The target is lymphocyte antigen 86.

Target sequence: MNGVAAALLVWILTSPSSSDHGSENGWPKHTACNSGGLEVVYQSCDPLQDFGLSIDQCSKQIQSNLNIRFGIILRQDIRKLFLDITLMAKGSSILNYSYPLCEEDQPKFSFCGRRKGEQIYYAGPVNNPGLDVPQGEYQLLLELYNENRATVACANATVTSS

Starting minibinder sequence: DEELTEEEKEIYEKFLEKATPYYREQLEKFSPEQLKQFKKYFKSAVKVYKQWKKEGDEEAEELMRNLLYIVILILAIINQ

This is the structural model for those sequences.
Amino acid sequence: MNGVAAALLVWILTSPSSSDHGSENGWPKHTACNSGGLEVVYQSCDPLQDFGLSIDQCSKQIQSNLNIRFGIILRQDIRKLFLDITLMAKGSSILNYSYPLCEEDQPKFSFCGRRKGEQIYYAGPVNNPGLDVPQGEYQLLLELYNENRATVACANATVTSS
Amino acid sequence: DEELTEEEKEIYEKFLEKATPYYREQLEKFSPEQLKQFKKYFKSAVKVYKQWKKEGDEEAEELMRNLLYIVILILAIINQ
């Protein structure tokens, strides 16, 4: 299994509004996708910037060659890049995992190794084994950190699978 | 710590021995490393489940079932 599939599953979500309004200075909520029984809404939790993510033709049965579009301006170098995934249930952390997206000798993505001030735009496939997302509503905290543990991006996300 | 307590085994039987075939098949395909990771997160889920039950949350069992299913899927994805 590769981290691209994990990033897909986790880069997503939020539903409305009433329980999470007190958390951060207000970036808007974005819908990354809403199709095929799956809704993915996210909101940046980085007080310094928002970012863009969309998922083409998402579905609760996530296809193996899912395409995403991801855009952000780097406020940090990313010689290394880690995706920290936190799955939460009723405010409690259940799973906390750190996945290395960029390593020095492994250019998984064209944006690995870019410098502060550069813009990332990735539009392309993410490979995954074909998932069936269990029915329910899932809350995720998704964070990108560089080699110095500086925040590159942060998202509060909600998956709703119906 | 790496072994399930008797209480944890009872909860495992309650939720995972009776899981739908799809999720049982995913769990049965886990490597030893995936099972080690699953055990870790299962123990975390049990702690939260017990707190929900103590607080009288009427949805605790459905929440636990769906929580365990999504943990299985995440682990299947991030570990080949």

All structures here are computed rather than measured, so every effect on binding is a prediction.

## Design 1: Y23D and I77Y

Substituting Y23D and I77Y in the starting binder leaves predicted binding essentially unchanged. Y23, in helix 2, only grazes target D132, V133 and P134, and aspartate finds no lasting partner. In helix 4, Y77 reaches target N128 and P129, where isoleucine had no stable contact. The binder also shifts, trading contacts around target A89 and K90, so gains and losses may cancel. The starting binder remains the current lead.

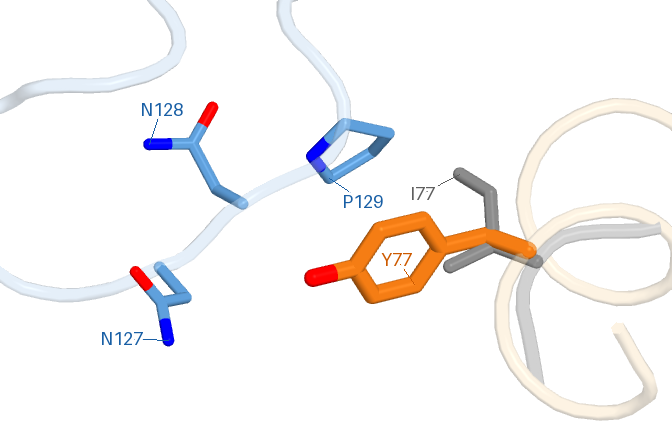
I77Y near target N127, N128 and P129, with the old binder overlaid on the new pose, the old side chain gray, the new one orange and target residues blue. Throughout, dashed lines are the polar contacts of just the one model drawn; only those that persist from model to model count as bonds in the text.

## Design 2: A76E and N79W

With A76E and N79W, predicted affinity stays about the same. Binder position 76, previously without a steady partner, now brushes target P129 and L131. Tryptophan at loop position 79 rests against target Y97, which asparagine hardly reached. These added contacts seem to be worth little, and neither substitution is kept.

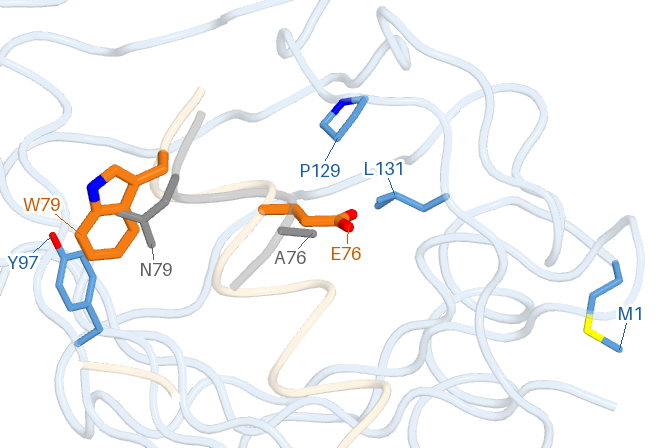
N79W and A76E, shown with target Y97, P129 and L131.

## Design 3: S44N and I78F

The pair S44N and I78F is computed to be strongly favorable. In binder helix 3, S44 only skims target I94, whereas the longer asparagine hydrogen-bonds to the backbone of target strand residues S93 and I94. In helix 4, I78 meets only target Y97, while phenylalanine contacts L83, I85, Y97 and Y99.

An amide suits exposed strand backbone, and a broad aromatic ring suits a patch of aliphatic and tyrosine side chains. Either or both could account for the gain. This design becomes the current lead.

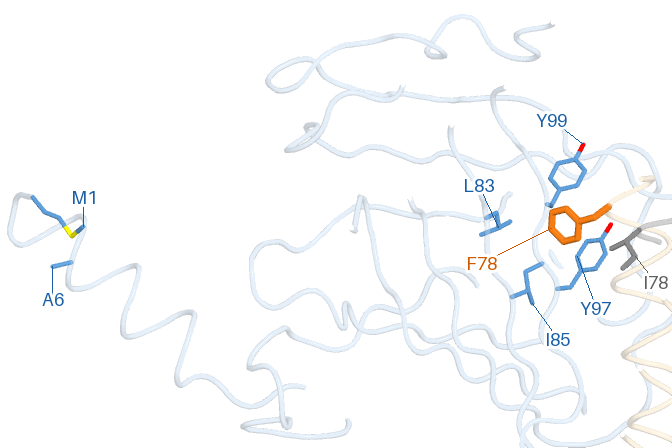
I78F among target L83, I85, Y97 and Y99.

## Design 4: Q26L

Q26L reduces predicted binding. The glutamine, in binder helix 2, lies against target L131, but leucine holds no steady contact despite being more hydrophobic. That loss plausibly outweighs a new contact between binder I74 and target L87. The current lead keeps Q26.

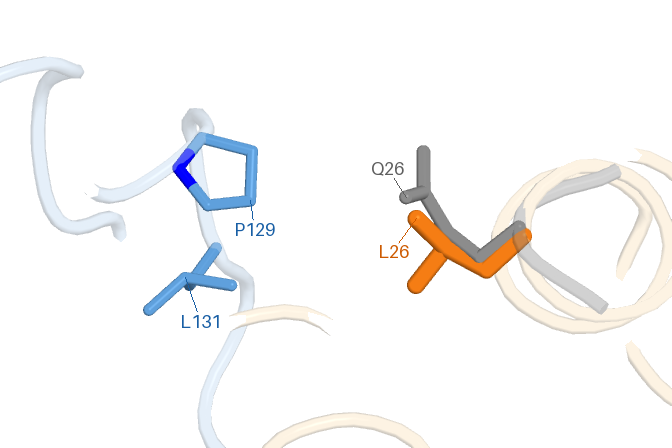
Q26L beside target P129 and L131.

## Design 5: D57T

Predicted affinity is lower with D57T. The aspartate, in a binder loop, forms a salt bridge with target K90, while neutral threonine has no stable partner. Binder N44 also loses its hydrogen bond to target S93, and binder W52 and N66 part from target A89 and Y138, respectively. The cost may come from removing the negative charge or from these wider changes. D57 stays.

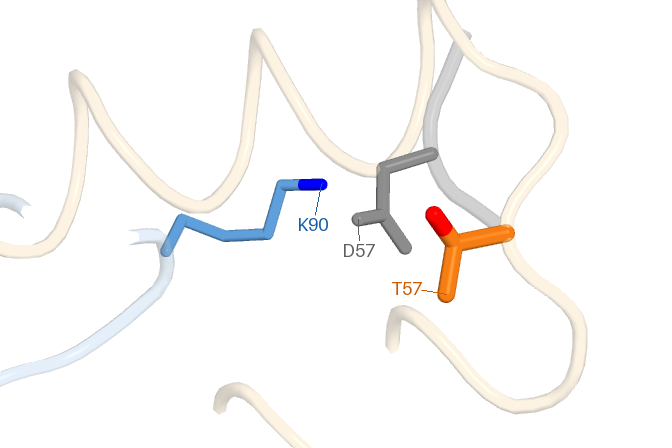
D57T, shown with target K90.

## Design 6: Y41L

A binder carrying Y41L is less likely to bind, by the model. Y41, in helix 3, covers target L95, N96 and Y97 and hydrogen-bonds to the N96 backbone. Leucine retains only the L95 contact. Although binder I74 gains target Y97, binder N44 loses its hydrogen bonds to the target strand, so the penalty may be partly indirect. The substitution is dropped.

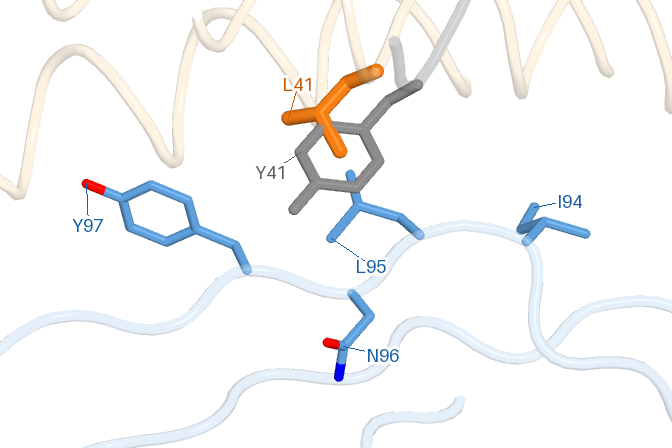
Y41L along target I94, L95, N96 and Y97.

## Design 7: Y69I

Y69I is computed to be roughly neutral. Tyrosine and isoleucine at this helix 4 position both sit against target P134, suggesting that the proline needs a nonpolar neighbor but not necessarily a ring. The current lead retains Y69.

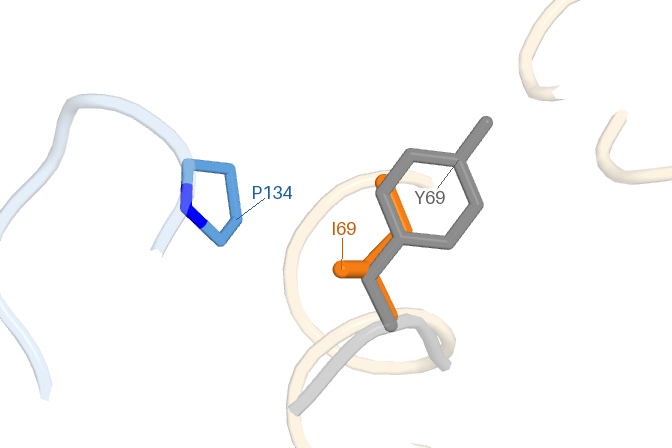
Y69I next to target P134.

## Design 8: D57V and I70R

Together, D57V and I70R make predicted affinity far lower. In the current lead, D57 pairs with target K90, and I70 in helix 4 nestles among target L87, P134 and Y138. The variant cannot be placed reliably on the target, so its contacts are unknown. Forcing a long, charged arginine into a hydrophobic site is a likely cause, though valine also removes the loop's charge and the effects cannot be separated. Both are discarded.

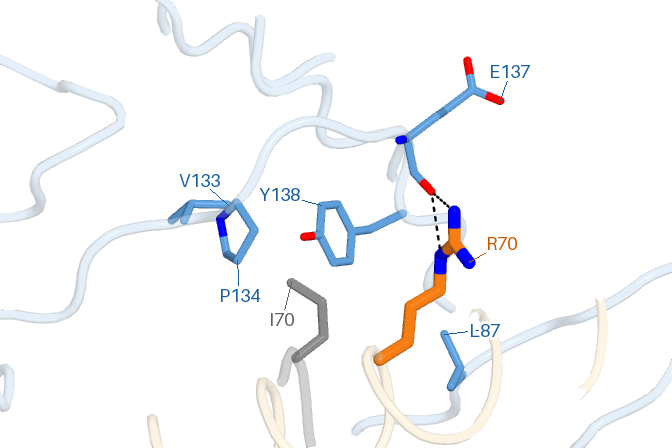
I70R with target L87, V133, P134, E137 and Y138.

## Design 9: D57E

Predicted binding is effectively unchanged by D57E. Glutamate preserves the binder loop's charge but not the salt bridge to target K90. Binder V48 and Q51 now lean on that lysine, while a few contacts lapse, including the bond from binder N44 to target S93.

Both threonine and glutamate lose the bridge, so that loss alone cannot explain the D57T result. The retained charge or the new packing may compensate here. The current lead stands.

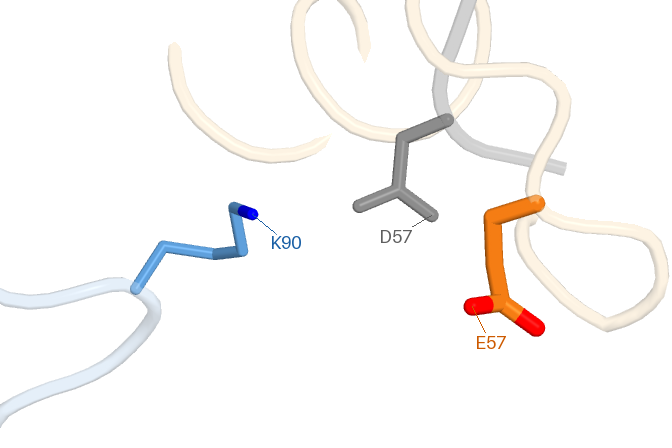
D57E, shown with target K90.

## Design 10: Q26M and I74M

Combining Q26M with I74M is computed to be unfavorable. Like leucine, methionine at binder position 26 gives up target L131. In helix 4, M74 keeps target L95 but exchanges I85 for L87. Among other adjustments, binder E55 gains a salt bridge to target K90, and binder N44 loses its bond to target S93. The result is consistent with a preference for glutamine at position 26, but either substitution could be responsible. Neither is carried forward.

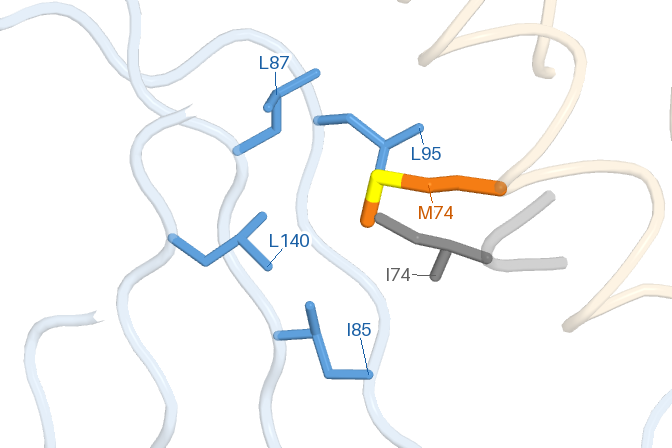
I74M among target I85, L87, L95 and L140.

## Design 11: F78L

F78L lowers predicted affinity. Leucine still touches target I85, Y97 and Y99 but no longer reaches L83. Several contacts elsewhere also disappear, including that of binder V71 with target L95, although binder Y22 picks up target D132. This single substitution suggests that the larger ring fills the hydrophobic patch better, and F78 is retained.

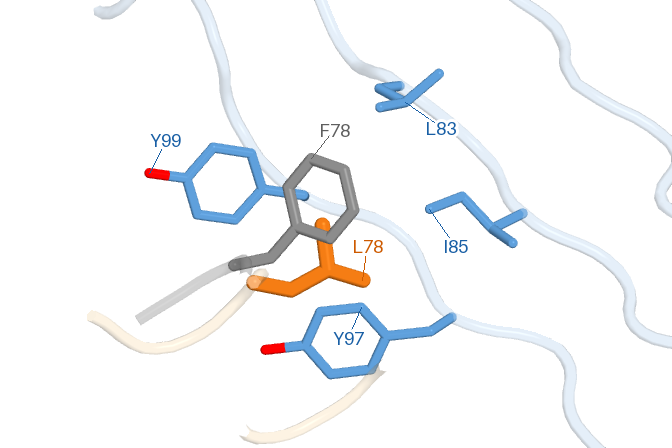
F78L with target L83, I85, Y97 and Y99.

## Design 12: Y41A

With Y41A, predicted binding is improved. Alanine gives up the tyrosine's contacts with target N96 and Y97, hydrogen bond included, and sits against I94 and L95. Binder N44 keeps its hydrogen bonds and adds packing against target I94. Binder V48 and Q51 settle onto target K90, while the salt bridge from binder D57 is among the contacts lost.

Leucine at position 41 disrupts the N44 bonds, whereas alanine preserves them. A methyl group may let helix 3 seat against the strand in a way that branched leucine cannot. This design becomes the current lead.

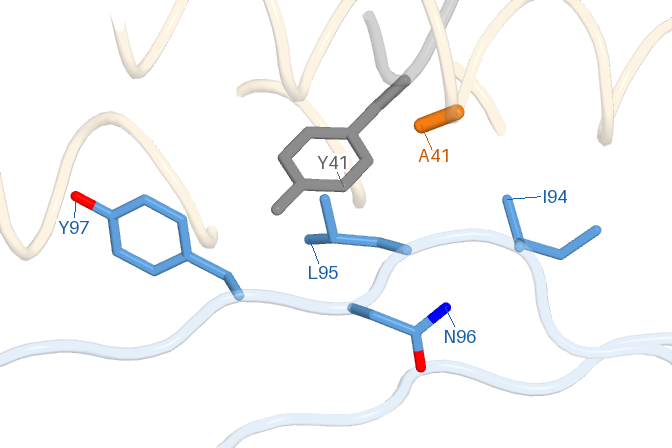
Y41A along target I94, L95, N96 and Y97.

## Design 13: I70V

The I70V variant is about as likely to bind as the current lead, by the model. Valine is one carbon smaller but meets the same target residues, L87, P134 and Y138, so this site appears to accept either branched hydrophobe. Binder Y22 gains hydrogen bonds to the backbone of target P129 and G130 without evident net benefit. I70 stays.

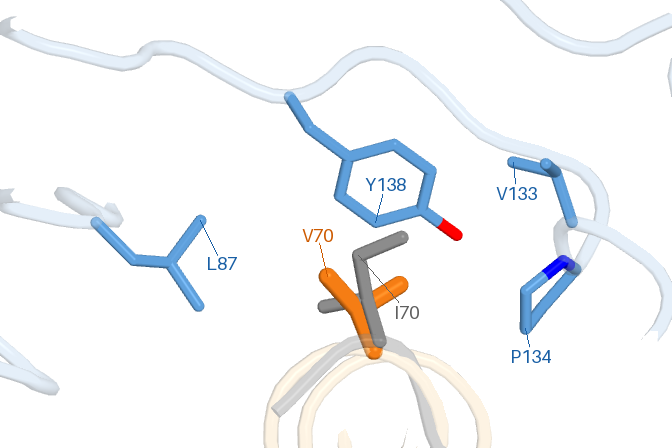
I70V with target L87, V133, P134 and Y138.

## Design 14: E55Q and I77H

Predicted binding is reduced by E55Q and I77H. In binder helix 3, glutamine replaces the E55 salt bridge to target K90 with a hydrogen bond. Histidine at binder position 77 contacts target N127 and P129, as isoleucine does, and adds N128. Elsewhere, binder L67 gains target L87, but binder Y23, Q51 and L73 lose their packing against target L131, K90 and P129, respectively. The lost charge pairing, a poorer fit along the target loop, or both may be responsible. Neither substitution is kept.

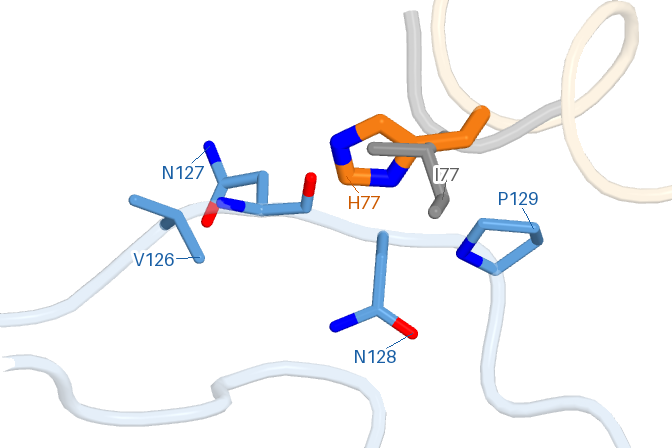
I77H beside target V126, N127, N128 and P129.

## Design 15: E3P and E33K

E3P and E33K leave predicted affinity about where it was. Binder position 3 lies in the N-terminal loop and position 33 in helix 3. Neither engages the target steadily before or after, which probably explains the lack of effect. The current lead stays as it is.

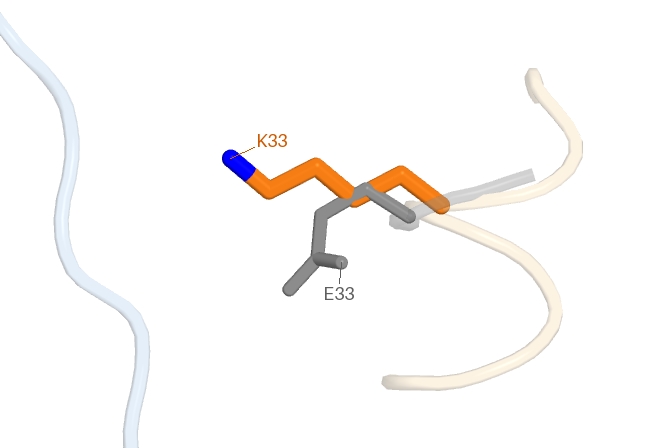
E33K, with no target residue near enough to be drawn.

## The final binder

The best binder overall is design 12, which carries Y41A, S44N and I78F and has much higher predicted affinity than the starting sequence.

Final sequence: DEELTEEEKEIYEKFLEKATPYYREQLEKFSPEQLKQFKKAFKNAVKVYKQWKKEGDEEAEELMRNLLYIVILILAIFNQ

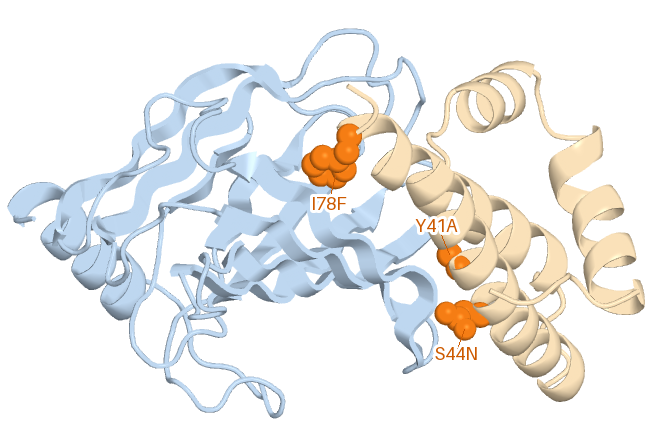
The final complex, with the target pale blue, the binder pale orange and the side chains introduced by Y41A, S44N and I78F as orange spheres.

The predictions favor a hydrophobic face on binder helix 4. Phenylalanine at position 78 spans target L83, I85, Y97 and Y99, and isoleucine or valine at 70 fits among target L87, P134 and Y138. Binder L67, L73, I74 and L75 complete this face, while position 69 accepts tyrosine or isoleucine.

On helix 3, they favor a small alanine at 41 and an asparagine at 44 that can hydrogen-bond to the backbone of target S93 and I94. Binder V48, Q51, W52 and acidic E55 surround target K90. From helix 2, Y23 and Q26 meet target L131.

The modeled results argue against leucine at binder positions 26, 41 or 78 and threonine at 57. Arginine at 70, methionine at 26 or 74, glutamine at 55 and histidine at 77 also warrant caution, although each appears only in a pair. Added bulk is no guarantee of better predicted binding: this target appears to reward a large ring at its hydrophobic patch, but a small side chain and a backbone-binding amide beside its strand.